Editing a minibinder against a ribonuclease HI family protein

A tryptophan on one of the target's helices offers its broad ring to the binder, near a strand and loop with exposed backbone. The target is a ribonuclease HI family protein from a candidate division WS1 bacterium, and the binder has 78 residues. All structures and outcomes here are computed predictions, untested by experiment.

Target sequence: MGAIREAGRAIRFEGAREVCIGREACAGEITEAVLHADGASLGNPGPAGAGFVLETPDGRLISEGSVPLEPTTVNVAEYRALIAGLSEAQRLKIRTVHALLDSQLIVRQLSGEYRVKAAILRPLYQWASKLISKFEHFDCRHVPREQNARADELAGEAAKKSKERHGRNGR

Starting binder: DEKMKKMRDFVKSVRHMLTADERDVYEKIVKALEEVEKEGDEKKKALKAYNEFKKIIEESDLPEEVKEFLKEQLAKAL

Structure prediction before any mutation:
Amino acid sequence: MGAIREAGRAIRFEGAREVCIGREACAGEITEAVLHADGASLGNPGPAGAGFVLETPDGRLISEGSVPLEPTTVNVAEYRALIAGLSEAQRLKIRTVHALLDSQLIVRQLSGEYRVKAAILRPLYQWASKLISKFEHFDCRHVPREQNARADELAGEAAKKSKERHGRNGR
Amino acid sequence: DEKMKKMRDFVKSVRHMLTADERDVYEKIVKALEEVEKEGDEKKKALKAYNEFKKIIEESDLPEEVKEFLKEQLAKAL
Repeated sequence: MGAIREAGRAIRFEGAREVCIGREACAGEITEAVLHADGASLGNPGPAGAGFVLETPDGRLISEGSVPLEPTTVNVAEYRALIAGLSEAQRLKIRTVHALLDSQLIVRQLSGEYRVKAAILRPLYQWASKLISKFEHFDCRHVPREQNARADELAGEAAKKSKERHGRNGR
Repeated sequence: DEKMKKMRDFVKSVRHMLTADERDVYEKIVKALEEVEKEGDEKKKALKAYNEFKKIIEESDLPEEVKEFLKEQLAKAL
């Protein structure tokens, strides 16, 4: 279910072609993206989800994802959203990522301002850091929640799907 | 004793590294841990846990990146 969708300036058959016509459409390899990431947990801890959006710097959609998670805390879900978005950017061969997060905790942990004290978060921090090291450029900053509204919506949808699965399994 | 604690901690962390759609892998790891806990020798427990978890990860349908990361985390526990 972890749905990831690719959109935007990709090659299109209708576009004649894939144009291969293709100036911008065919040659439009996207190398720079803005990543919005947010997590949700129903109950914190509880059924959880990760949401992300990758856009070009001028705001065109590249890809987005809604990934149901096992029950967990919101901080874990937010790390998983970042990881999911970074993994997708790497799959798309994006070289520069500007991440926007609603979590000041994670932003400061990634910048080195905060130690990652929680044992549950440390492997996730290591995973995110490994992915980050593969980009030519990465930066990350905090933004207000309303600037991450779509990622929040996707995380909430994933958390609801997580809840449906655990309710069906009796837990 | 110290190594088995690390193996139990690995199992706790695994579920946060997998999606809800990958729960079957987590459940196999949990079940393998439960069987390993029945062993009497603590040193044999940890090595058996390591080998069983590695096998489950390698035989799974997880993305290769996830398999590699999980194996790295598992190796740190041993």

Each round edits the working design, meaning the best binder so far, and is compared with it.

1. Binder Arg23 contacts the target's Glu70 and His166, while binder Phe69 rests against target Pro123 and Trp127. R23Y+F69Y: keep or toss? Toss; predicted binding worsens greatly. The variant cannot be placed reliably on the target. Losing arginine's salt bridge to Glu70 may matter, but either tyrosine could be responsible.

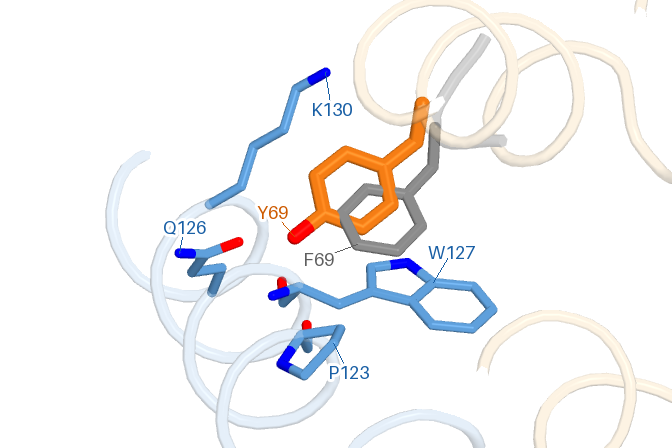
F69Y laid onto the earlier pose, old side chain gray and new orange, with target Pro123, Gln126, Trp127 and Lys130 in blue. In every panel, a dashed line is a polar contact in that particular model; some don't hold up in repeat predictions, and the text doesn't count them.

2. Binder His16, in helix 1, hydrogen-bonds to target Thr72 and touches Ile120; the binder's loop residue Thr19 meets target Val67. What happens with H16R+T19D? Predicted binding drops sharply, and no dependable pose emerges. Both edits put charges beside hydrophobic residues, which may be costly.

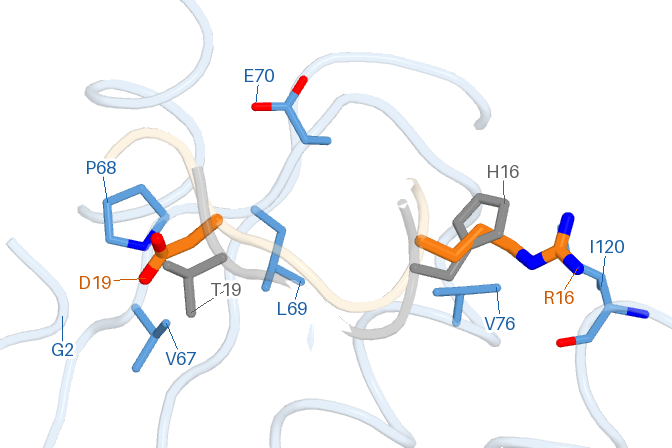
H16R+T19D laid onto the earlier pose, near target Val67, Leu69, Val76 and Ile120.

3. Binder Thr19 touches target Val67, and binder Lys76, in helix 4, hydrogen-bonds to target Gln126. Would T19I+K76Q lose grip? No, the modelled grip tightens, and both edits carry forward. Ile19 reaches target Leu69 as well as Val67, while Gln76 only grazes Gln126. Better hydrophobic coverage is a plausible reason, though neither edit is tested alone.

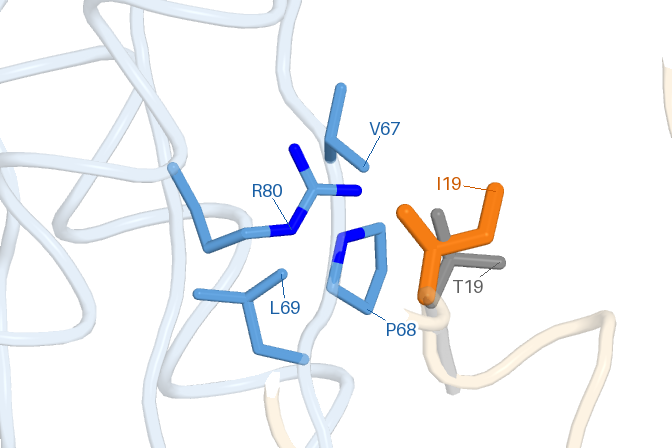
T19I with target Val67, Pro68, Leu69 and Arg80.

4. Arg23, in the binder's helix 2, forms a salt bridge with target Glu70 and a hydrogen bond with His166. Does R23S compromise binding? Yes, predicted binding weakens, so arginine stays. Serine scarcely reaches Glu70, and binder Ile19 loses target Leu69. A short, neutral side chain seems unable to replace the charge pair.

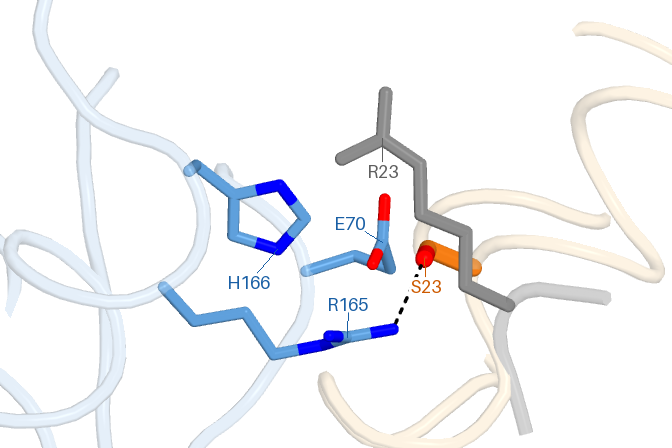
R23S with target Glu70, Arg165 and His166.

5. The binder's loop residue Leu18 brushes target Arg80, and its Val66 leans on target Trp127. Would skipping L18R+V66A mean missing a better binder? No, drop it; predicted binding declines steeply. The pose becomes uncertain. Repulsion between the arginines and reduced cover for the tryptophan are both possible causes.

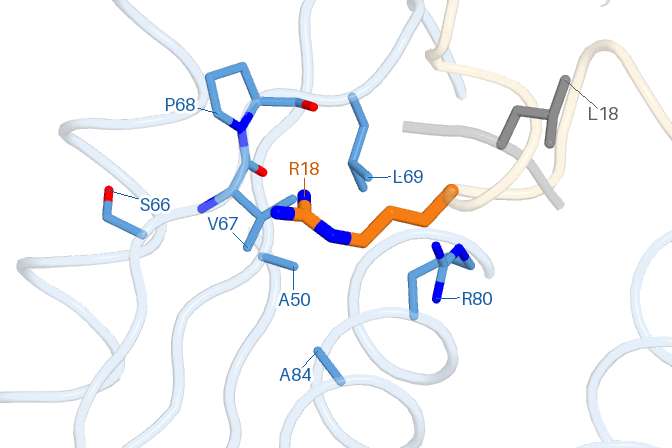
L18R laid onto the earlier pose, near target Val67, Leu69, Arg80 and Ala84.

6. Phe69, in the binder's helix 4, lies against target Pro123 and Trp127. What should we expect from F69H? A predicted improvement, which joins the working design. Histidine stays against Trp127 and hydrogen-bonds to the Pro123 backbone, although binder Met17 loses its contacts with target Arg80 and Pro123. A ring that can also donate a hydrogen bond appears to suit this spot.

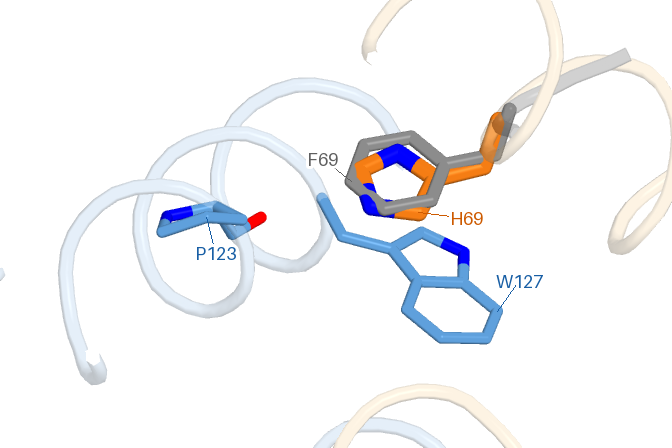
F69H with target Pro123 and Trp127.

7. Binder Glu65, in helix 4, now hydrogen-bonds to target Ser87 and Trp127 and touches Leu131; binder Gln76 skims target Gln126. E65D+Q76F: keep or toss? Toss; predicted binding worsens. Asp65 retains only a faint contact with Ser87, and Phe76 adds no firm contact. Aspartate is probably too short for glutamate's bonds, though the edits are not separated.

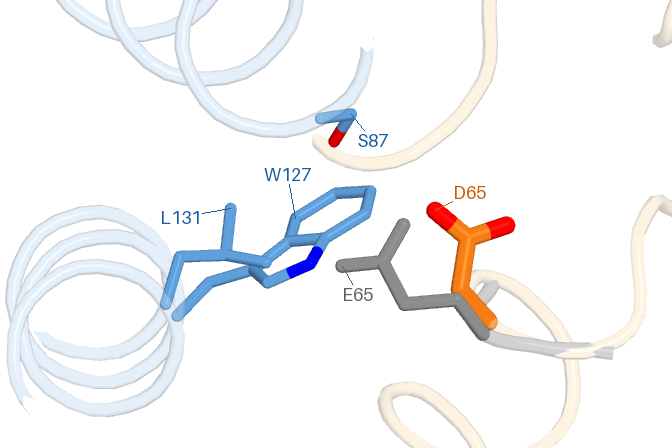
E65D with target Ser87, Trp127 and Leu131.

8. In the current working design, Arg23 still lies against target Glu70 and pairs with its charge. What happens if R23S is introduced now? Predicted binding falls greatly, and the edit is discarded. This time there is no reliable pose. The result again suggests that the salt bridge matters, but the contacts do not explain the larger penalty.

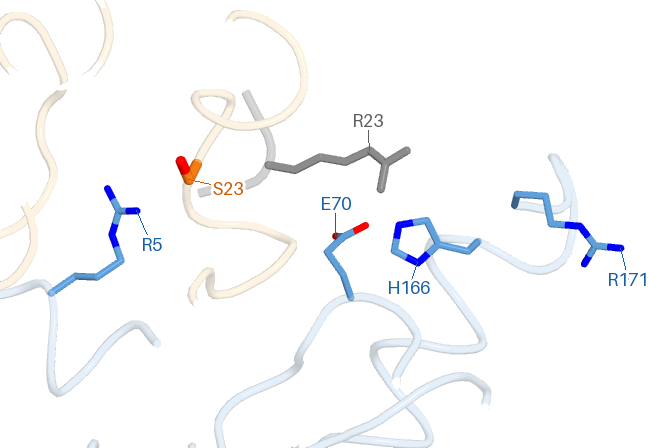
R23S laid onto the earlier pose, near target Glu70 and His166.

9. Glu27, in the binder's helix 2, has no lasting target contact, while binder Val66 touches target Trp127. Would skipping E27L+V66T mean missing a better binder? Yes, keep both; predicted binding improves. Thr66, similar in shape to valine, still meets Trp127, and Leu27 finds no steady partner on the target. The contacts leave the gain unexplained.

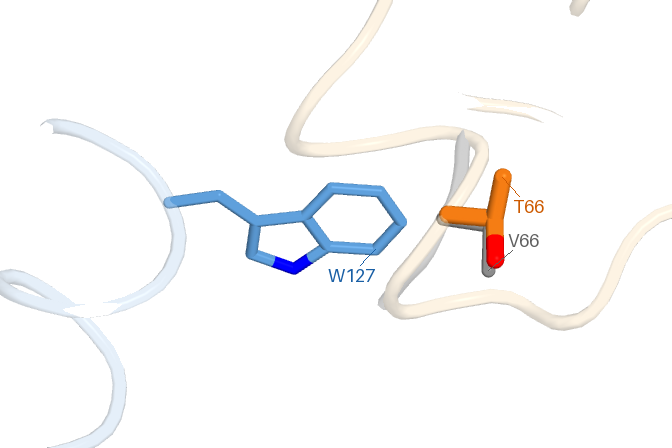
V66T with target Trp127.

10. Arg15, in the binder's helix 1, hydrogen-bonds to the backbone of target Pro71. What should we expect from R15K? Essentially no predicted change, so the working design keeps arginine. Lysine makes the same bond and also touches target Glu70, suggesting that either long, positive donor serves.

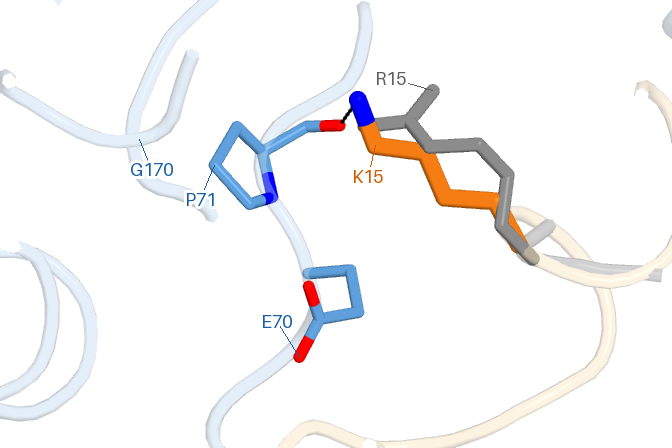
R15K with target Glu70, Pro71 and Gly170.

11. The binder's Asp21, in the loop, and Glu72, in helix 4, form salt bridges with target Arg165 and Lys130, respectively. D21K+E72P: keep or toss? Toss; predicted binding is far worse. Both bridges vanish, with Lys21 hardly meeting Arg165 and Pro72 making no steady contact. Like charges probably repel, and proline may distort the helix; their shares are unknown.

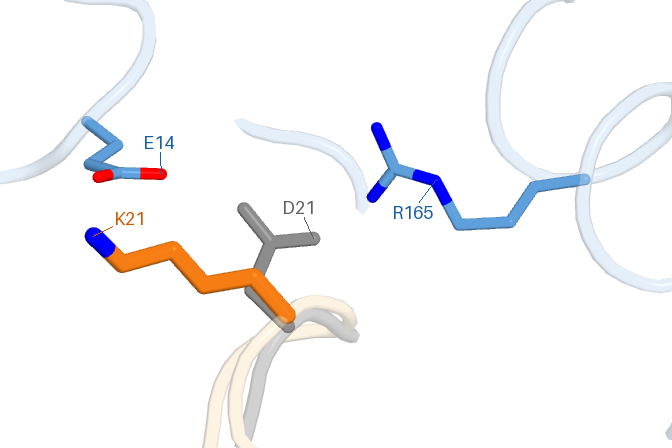
D21K with target Glu14 and Arg165.

12. The binder's loop residue Ala20 bonds backbone to backbone with target Pro68 and nestles against Leu69 and Arg165; binder Glu65 hydrogen-bonds to target Ser87 and Trp127. What happens with A20V+E65I? Predicted binding decreases, and neither edit stays. Val20 keeps alanine's contacts and adds target Glu70, against which binder Arg23 no longer rests. Ile65 touches target Trp127 and Leu131 but loses the hydrogen bonds. That loss, or crowding by valine, could explain the decline.

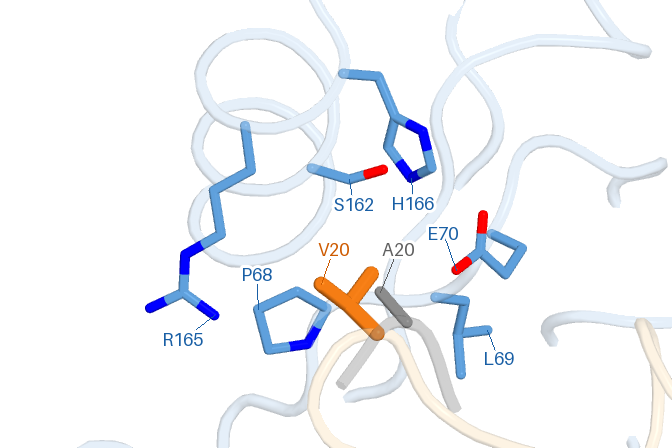
A20V with target Pro68, Leu69, Glu70 and Arg165.

13. Met17, at the end of the binder's helix 1, lies against target Trp127. Would M17E lose grip? Yes, the modelled grip loosens greatly, so methionine stays. Glu17 bonds through its backbone to target Arg80 but leaves Trp127. Other contacts shift, with some gained and those to target Val76 and Leu69 by binder His16 and Ile19 lost. A charge seems a poor substitute for hydrophobic cover here.

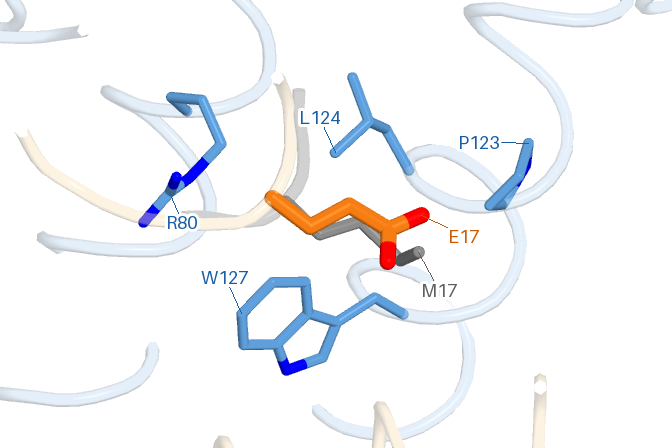
M17E with target Arg80, Pro123, Leu124 and Trp127.

14. Binder Glu65 hydrogen-bonds to target Ser87 and Trp127 while lying along Leu131. Does E65F compromise binding? Yes, predicted binding is weaker, and glutamate remains. Phenylalanine touches Ser87 and Trp127 but gives up both bonds and the Leu131 contact. Together with the aspartate and isoleucine variants, this suggests the position needs both reach and a hydrogen-bond acceptor.

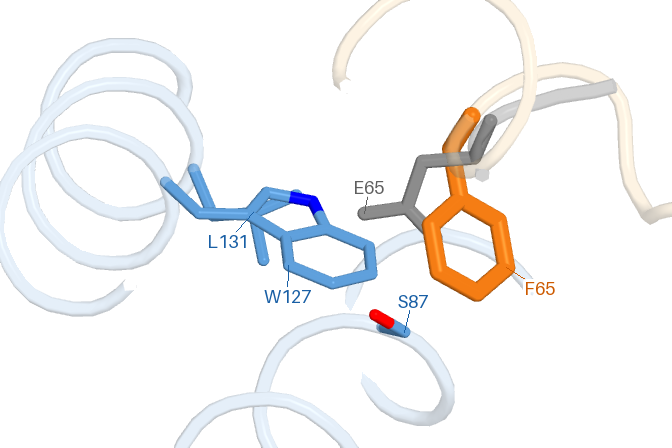
E65F with target Ser87, Trp127 and Leu131.

15. Binder Met17 touches target Trp127, while binder Gln73 meets target Pro123 and hydrogen-bonds to Gln126. Would skipping M17P+Q73Y mean missing a better binder? No, drop it; predicted binding declines sharply. No trustworthy pose results. Proline may disturb the helix end and uncover the tryptophan, though tyrosine's bulk could also contribute.

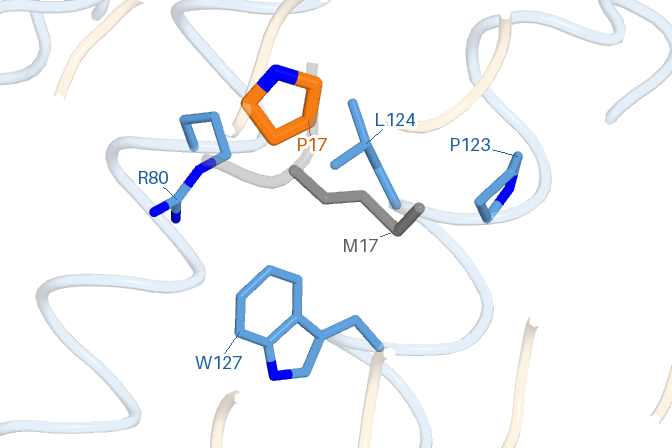
M17P laid onto the earlier pose, near target Arg80, Pro123, Leu124 and Trp127.

16. Gln73, in the binder's helix 4, contacts target Pro123 and bonds to Gln126. What should we expect from Q73V? About the same predicted binding, so the working design stands. Valine keeps the Pro123 contact without the hydrogen bond, and binder His69 now touches Gln126. The bond may be worth little, or the new contact may compensate.

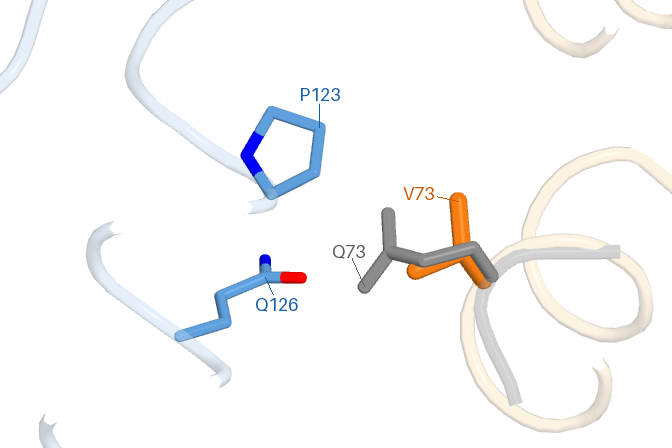
Q73V with target Pro123 and Gln126.

17. Binder His69 hydrogen-bonds to the target's Pro123 backbone and rests against Trp127. H69L: keep or toss? Toss; predicted binding worsens greatly. Leucine still touches Trp127 but loses the bond, and binder Glu65, Thr66 and Glu72 lose their packing against target Leu131, Trp127 and Lys130, respectively. The flat, polar ring may help seat all of helix 4.

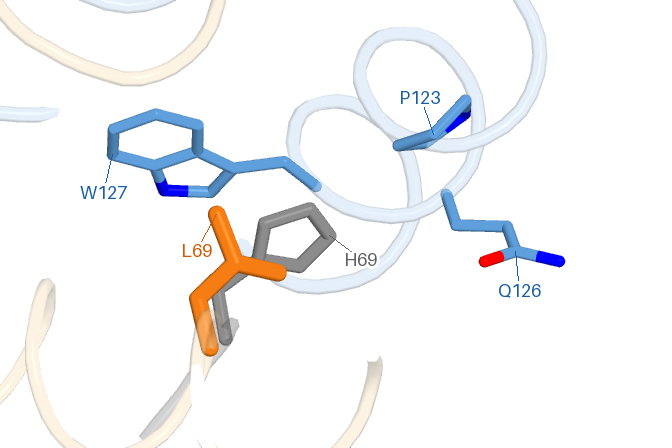
H69L with target Pro123, Gln126 and Trp127.

The best design overall comes from round 9. It carries T19I+E27L+V66T+F69H+K76Q, has a confidently modelled interface, and is predicted to bind far better than the starting binder.

Final binder: DEKMKKMRDFVKSVRHMLIADERDVYLKIVKALEEVEKEGDEKKKALKAYNEFKKIIEESDLPEETKEHLKEQLAQAL

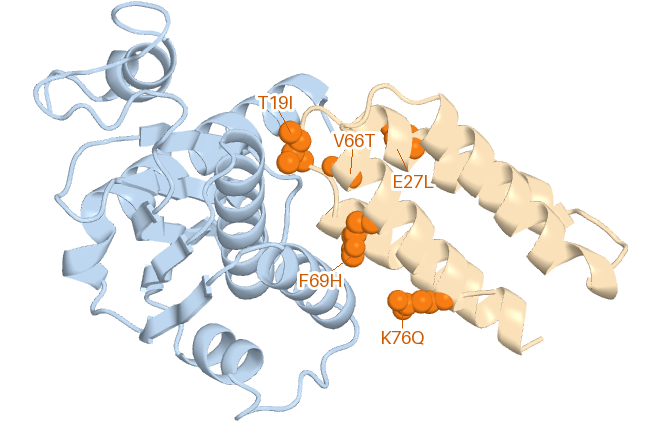
The whole final complex, with the target pale blue, the binder pale orange and side chains that differ from the start as orange spheres.

What does this target want from a binder? Around its Trp127, the predictions favor a mix of packing and hydrogen bonding: hydrophobic Met17 on the binder, a histidine at 69 that bonds to the target's Pro123 backbone, and a glutamate at 65 long enough to reach target Ser87 and Trp127. Binder Thr66 fits beside the ring, though its own benefit is not isolated.

Along the target's strand and loop, the predictions favor binder Ile19 against target Val67 and Leu69, and binder Arg23 paired with target Glu70. They also support retaining the binder's His16, Leu18 and Ala20, plus its acids at 21 and 72 opposite target Arg165 and Lys130. Evidence for all of these except Arg23 comes from paired edits.

Binder position 15 tolerates lysine, and 73 tolerates valine. The predictions argue most directly against serine at 23, a negative charge at 17, phenylalanine at 65 and leucine at 69, and more tentatively against reversing a paired charge or placing proline in an interface helix.